Our target was the molybdopterin synthase sulfur carrier subunit from Oceanospirillales.

Target sequence: MKVLFFAQLRERLNCDSAELDIESPTLINTVREALIAQFPDHADLLKDGKALVAINQELINNEKATITAADEVAFFPPVTGG

Starting antibody Fv, numbered sequentially along each chain: VH: QVQLVQSGAEVKKPGASVKVSCKASGYTSKDYMLHWVRQAPGQGLEWVGWILDELNIIFYAQKFRGRVTMTRDTSISTAYMELSRLRSDDTAVYYCARYHLVIRPGEDYDVPWGRGTLVTVSS VL: QAVLTQPPSVSGAPGQRVTISCTGSSSNLNDGSDVHWYQQLPGTAPKLLIYENNQRASGVPDRFSGSKSGTSASLAITGLQAEDEADYYCQSFDPKDFPTVFGGGTQLTVL

A model of the two together, with the target as the first chain:
Amino acid sequence: MKVLFFAQLRERLNCDSAELDIESPTLINTVREALIAQFPDHADLLKDGKALVAINQELINNEKATITAADEVAFFPPVTGG
Amino acid sequence: QVQLVQSGAEVKKPGASVKVSCKASGYTSKDYMLHWVRQAPGQGLEWVGWILDELNIIFYAQKFRGRVTMTRDTSISTAYMELSRLRSDDTAVYYCARYHLVIRPGEDYDVPWGRGTLVTVSS
Amino acid sequence: QAVLTQPPSVSGAPGQRVTISCTGSSSNLNDGSDVHWYQQLPGTAPKLLIYENNQRASGVPDRFSGSKSGTSASLAITGLQAEDEADYYCQSFDPKDFPTVFGGGTQLTVL
């Protein structure tokens, strides 16, 4: 599963994306936990309430929302502050 | 630094539409969010909406949904806010403000604002 | 649209310390929120003073400071000067519902 990073996350993680060994369908919180495991030194940037999630260009605030293999998933910082 | 230049003042009748522009000049990056904020005479700041350009995500304040449209023309670094079905209580100064979403170590941070566009709605 | 509560006005003499409060609810001002503060001089656009609760924006003197605790935030101005006479607004970002929330504004008078 490929996850995209934008803005401050792209800068701080020093990459545009990450590959996760997670089978779809899955949940947002499962993907978030896997990202934190892959980037443990940046958990403070990736946790719920710090990194926002968009699925197919729509902001999603439900950690139990489902991600399928066809979905485009992006993580990025809060939309109104640097 | 980025400077935001807004279109000139407008006078409109109730029921009309207005389209306000906000042109960015100077160094710009794609990692920004553009906000539109208005201020009625003698009143406080009221958020209208924002656009996250890189992801093409737009979010309007509930009060304006159905009447506001935010667009952009990246070839000329210009954003637009259009408000339809105007009424007298839409009389306000309309500001654009550009929030940078990347802060690098040692960089100063600021939020550039346009000078505002006065829209007057009167019969 | 939700509003953060600020006192309508505050005043102080030159050289004094003043504080301006910004009070919300757990839904719009909490541990996960970031609060920004703006100064608006008469006839001008707002100018960023404080971002991310307590960070000073470019060119802002250190006599301006911000803090946040619980559902409240505060702007403090020490060494008050005549040019500080302005309107001040807090703004909170809500990561769950994505709208921006402004305070009602505080008029600071320097006596």

None of these binders was made or tested; every structure and binding effect is a prediction.

## Trial 1: heavy I57V

We began in CDR-H2 with heavy I57V, and the predicted outcome was essentially no change in affinity. Isoleucine had rested against target Q57 and L59, whereas the shorter valine reached only Q57. Heavy F59 picked up target L59, perhaps compensating. The starting design remained the current lead.

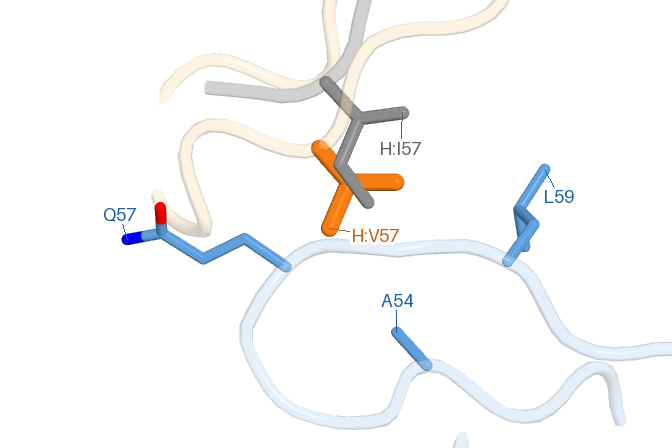
Heavy I57V near target Q57 and L59, with the old side chain gray, the new one orange and target residues blue. Dashes in these pictures mark polar contacts in a single prediction; the description keeps to bonds found in a majority of the models.

## Trial 2: heavy L52I, I57L and Y109T

Together, heavy L52I, I57L and Y109T likely left modelled complex formation unaffected. Heavy I52 kept target F76, heavy L57 lay against target E58, L59 and F76, and heavy T109 settled onto target G82. Light D34 gained a salt bridge to target K50, while heavy D31 lost target A7. None of these replacements was kept.

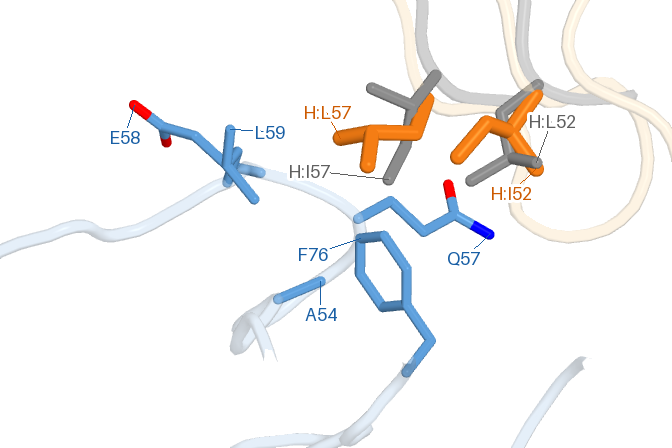
Heavy I57L and L52I beside target Q57, E58, L59 and F76.

## Trial 3: heavy V102A

For heavy V102A, predicted binding weakened relative to the current lead. This CDR-H3 valine had covered target A7 and E11. Alanine may have been too small to do so, but the variant could not be placed reliably on the target, so that explanation stayed tentative.

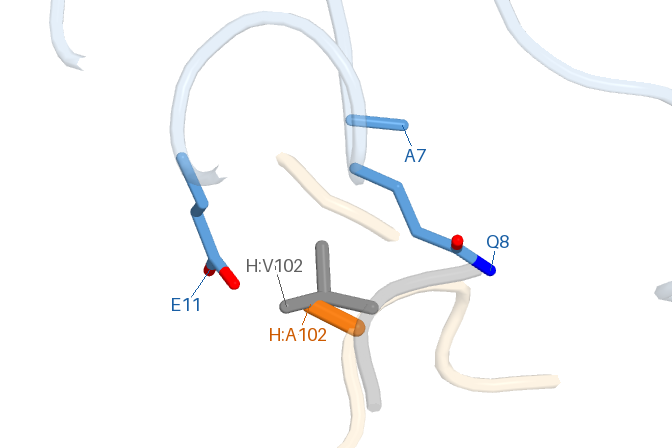
Heavy V102A with target A7, Q8 and E11.

## Trial 4: heavy I103Y

Next door came heavy I103Y, with predicted affinity about the same. Isoleucine had made a backbone hydrogen bond to target Q8 and leaned on G82; tyrosine only grazed that area. The contacts did not explain why this cost so little, and the current lead stood.

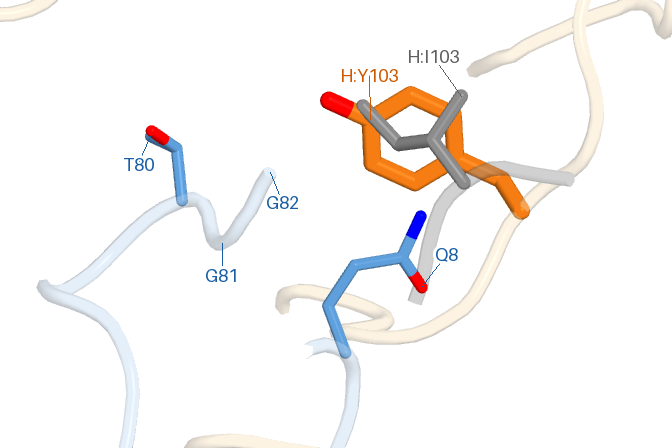
Heavy I103Y near target Q8, T80, G81 and G82.

## Trial 5: heavy I57Y

Heavy I57Y likely disfavored complex formation, according to the prediction. Tyrosine kept target Q57 and hydrogen-bonded to E72, but gave up L59, and heavy L55 came away from target F76. Since valine and leucine had been tolerated here, the ring may have been too bulky.

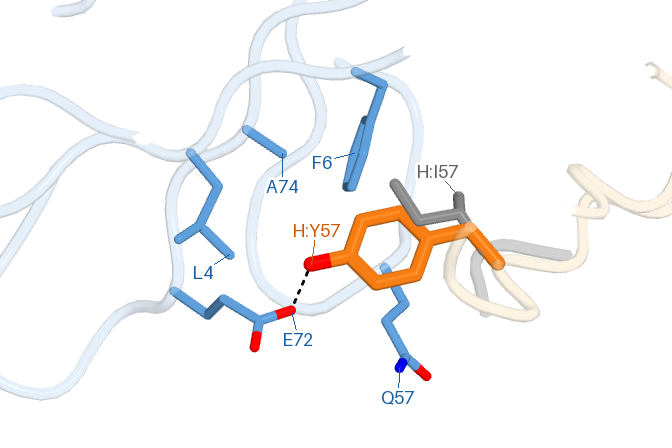
Heavy I57Y near target F6, Q57 and E72, with the old binder laid onto the new pose.

## Trial 6: heavy Y99W

With heavy Y99W, computed binding was about level with the current lead. In CDR-H3, the larger ring exchanged target T80 for V79, G81 and G82, while heavy D31 lost target A7. It looked like an even trade, and tyrosine stayed.

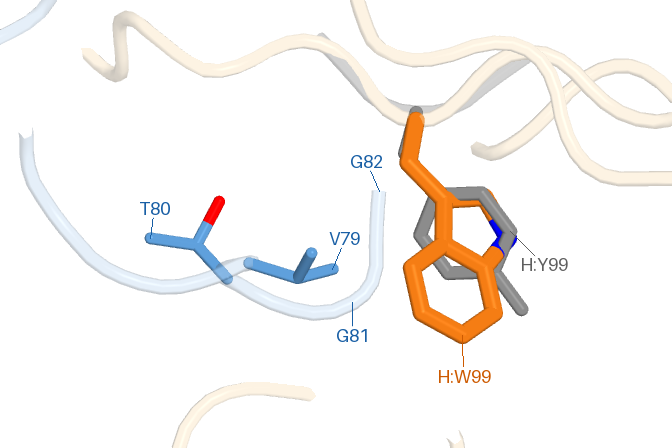
Heavy Y99W beside target V79, T80, G81 and G82.

## Trial 7: light K96R

Over in CDR-L3, light K96R brought no appreciable change in predicted affinity and was not kept. Both residues hydrogen-bonded to target N61 through their backbone, which presumably made the choice of side chain unimportant.

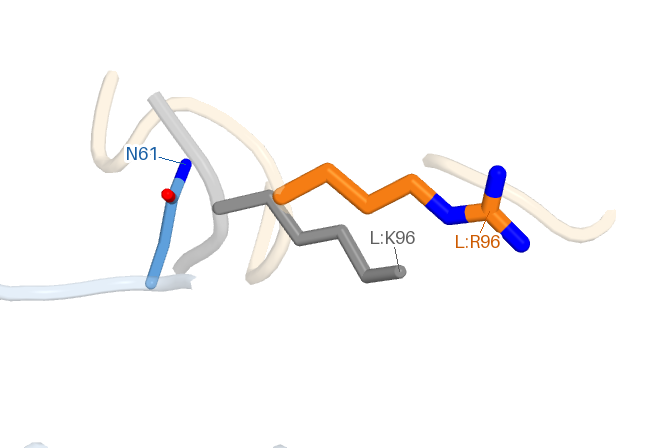
Light K96R next to target N61.

## Trial 8: light G32D

Light G32D was predicted to favor complex formation. The CDR-L1 glycine had only brushed target G49, and aspartate brushed G49 and K50. A negative charge near a lysine could have helped, though such faint contacts did not settle the matter. This variant became the current lead.

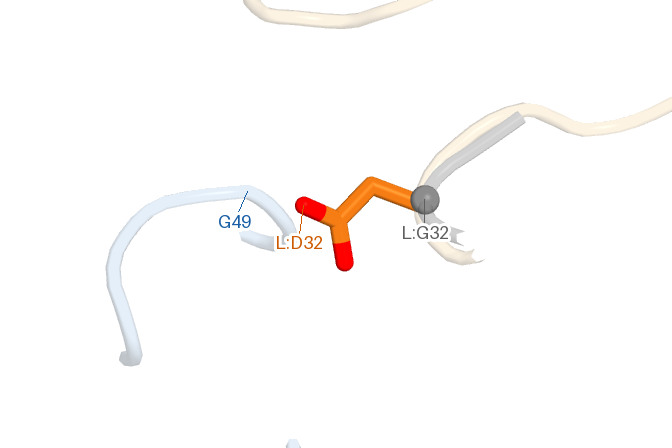
Light G32D next to target G49.

## Trial 9: heavy K30R, M33S and Y99V

For heavy K30R, M33S and Y99V together, predicted binding improved greatly over the current lead. In CDR-H1, heavy K30 had put a positive charge near target R10, whereas arginine made no lasting contact, possibly easing repulsion. Heavy S33 touched target V79 as methionine had, and added a hydrogen bond to its backbone. Heavy V99 sat against target T80, which tyrosine had only skimmed in the current lead.

Nearby, heavy L101 gained target V79, and light T100 gained target T80. This trial alone could not divide the credit, and all three replacements went forward.

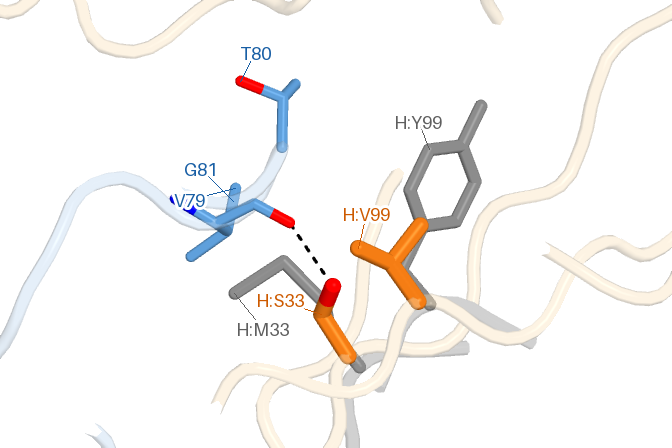
Heavy Y99V and M33S beside target V79, T80 and G81.

## Trial 10: heavy S33R

Then came heavy S33R, and the predicted outcome was a large loss of affinity. Arginine still touched target V79, but the hydrogen bonds to that residue's backbone from heavy S33 and H35 both disappeared. The long, charged side chain probably crowded a spot suited to a small polar one. Serine stayed.

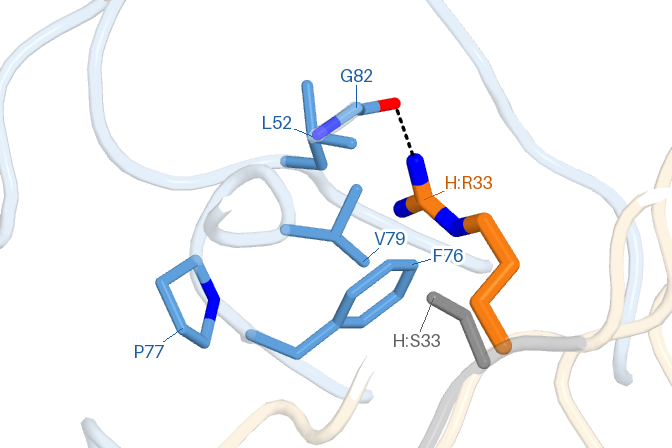
Heavy S33R among target L52, F76, P77 and V79.

## Trial 11: heavy S33W and E54Y, light S92Y

Heavy S33W and E54Y with light S92Y were expected to disfavor complex formation strongly. Tryptophan reached target L52 and V79, but again both hydrogen bonds to the V79 backbone went. Heavy Y54 kept target F6 but lacked glutamate's salt bridge to target R10, and light Y92 found no stable partner. Either polar loss could have mattered, and the set was dropped.

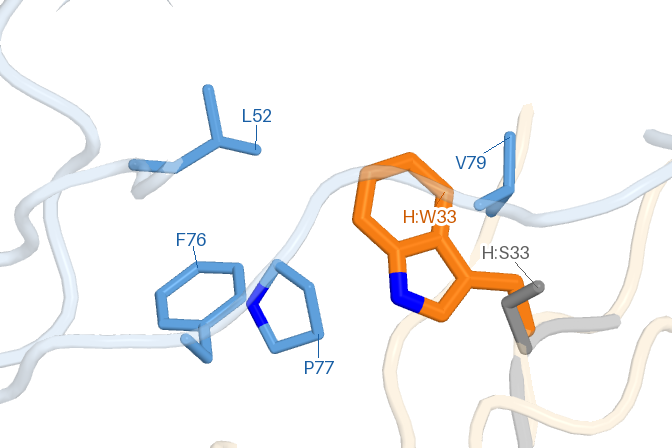
Heavy S33W among target L52, F76, P77 and V79.

## Trial 12: light F93Y

With light F93Y, computed binding fell below that of the current lead. This CDR-L3 phenylalanine had nestled among target L52, P78, V79 and T80. Tyrosine hydrogen-bonded to the backbone of target G49 but kept only P78 of those four. Even a new salt bridge from light K96 to target D48 apparently could not repay the lost packing.

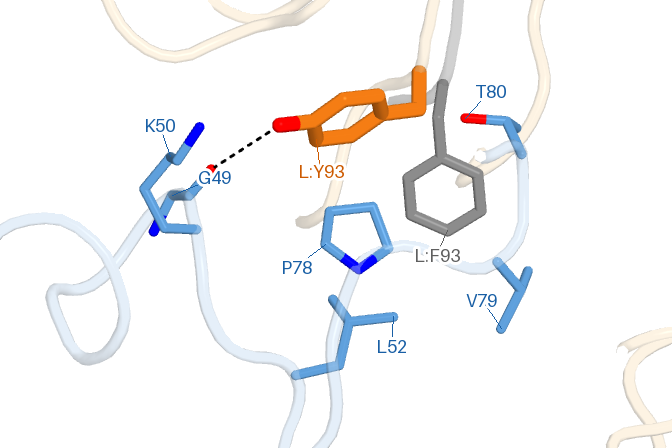
Light F93Y among target G49, L52, P78, V79 and T80.

## Trial 13: heavy V99Y

Heavy V99Y restored the starting residue, and the predicted outcome was a gain of affinity. Both side chains lay against target T80, and light H36 actually lost its packing there, so the contacts offered no clear reason. The result did suggest that trial 9 had owed its gain to one or both CDR-H1 replacements. This variant became the current lead.

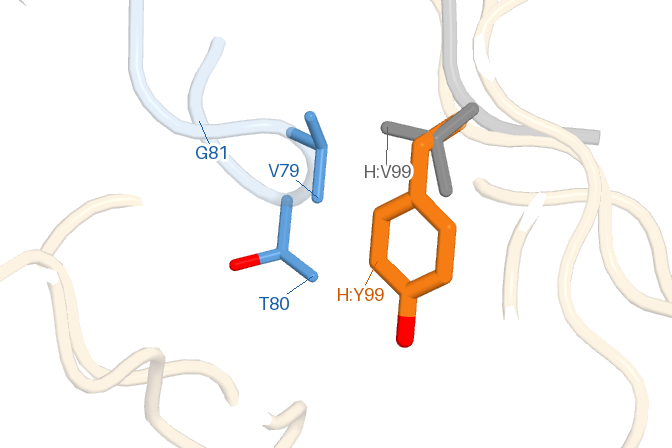
Heavy V99Y beside target V79, T80 and G81.

## Trial 14: heavy I103T

Heavy I103T likely made little difference to modelled complex formation. Threonine kept the backbone hydrogen bond to target Q8 and added a second bond to it, but let go of target G82. Those changes may have cancelled, and isoleucine stayed.

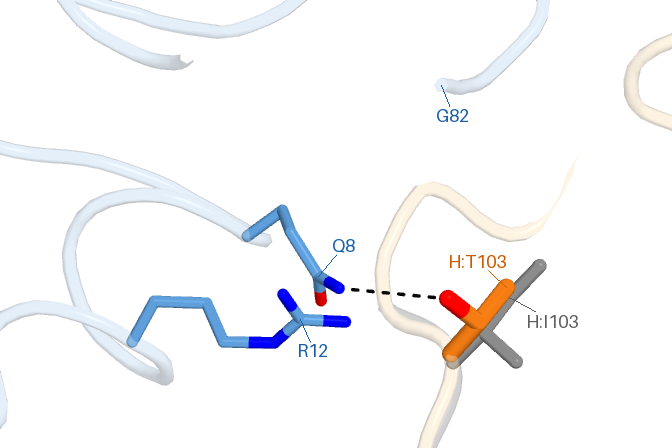
Heavy I103T near target Q8, R12 and G82.

## Trial 15: heavy L101R

For heavy L101R, predicted binding was far weaker than for the current lead. Arginine preserved the backbone pairing with target Q8, touched A7 and hydrogen-bonded to the backbones of P77 and P78. But leucine's contact with target V79 vanished, as did the hydrogen bond from heavy H35 to that residue. Placing a charge in this largely nonpolar spot probably cost more than the new bonds returned.

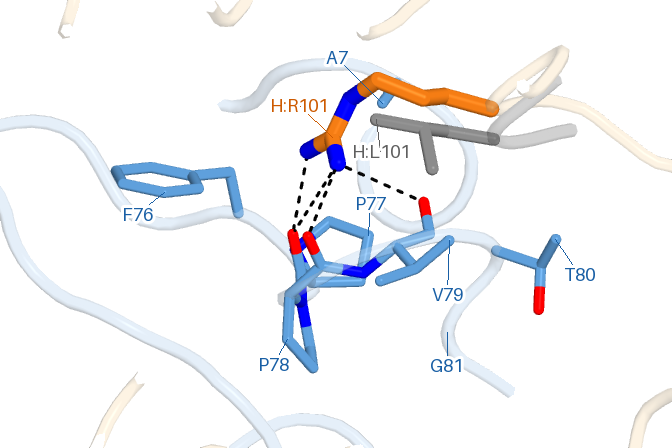
Heavy L101R among target A7, P77, P78 and V79.

## Trial 16: heavy D31L

With heavy D31L, the predicted outcome was a loss of affinity. Aspartate had rested on target A7 and formed a salt bridge with R10; leucine hardly reached either. The A7 contact had also gone in several neutral trials, so the salt bridge seemed the more important loss.

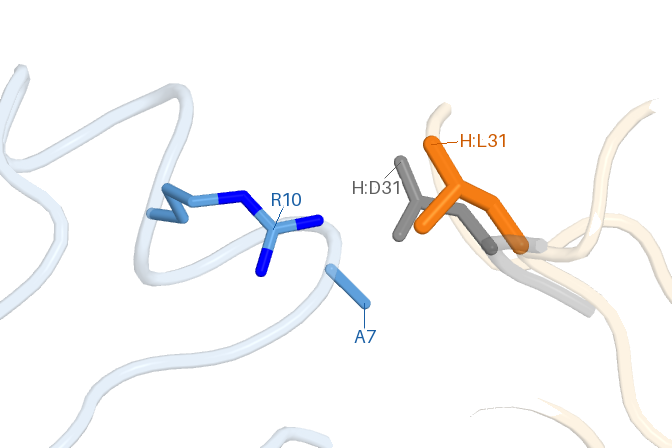
Heavy D31L beside target A7 and R10.

## What the predictions favored

The best design came from trial 13. It carried heavy K30R, heavy M33S and light G32D, and its predicted binding was far better than the start's.

Final sequence: VH: QVQLVQSGAEVKKPGASVKVSCKASGYTSRDYSLHWVRQAPGQGLEWVGWILDELNIIFYAQKFRGRVTMTRDTSISTAYMELSRLRSDDTAVYYCARYHLVIRPGEDYDVPWGRGTLVTVSS VL: QAVLTQPPSVSGAPGQRVTISCTGSSSNLNDDSDVHWYQQLPGTAPKLLIYENNQRASGVPDRFSGSKSGTSASLAITGLQAEDEADYYCQSFDPKDFPTVFGGGTQLTVL

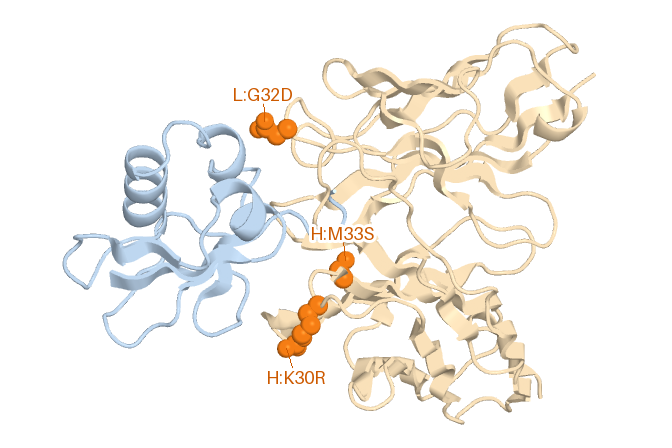
The whole final complex, with the target pale blue, the binder pale orange and side chains that differ from the start as orange spheres.

So what did this target want? Around target V79 and T80, the predictions favored hydrogen bonds to the backbone, from a small heavy S33, heavy H35 and light H36. Those bonds were surrounded by nonpolar and aromatic side chains: heavy W50, Y99 and L101, and light F93. Aliphatic heavy L52, L55 and I57 covered the patch formed by target F6, L59 and F76, while heavy V102 covered target A7.

At the edges, the models favored complementary charges. Heavy D31 and E54 paired with target R10, heavy R104 with target E11, and, in the final complex, light D32 with target K47.

Heavy position 103 and light position 96 tolerated the replacements tried. The predictions argued against bulk at heavy 33, tyrosine at heavy 57 or light 93, arginine at heavy 101, trimming heavy 102 and removing the acid at heavy 31. Above all, they favored new hydrogen bonds only where the surrounding packing survived.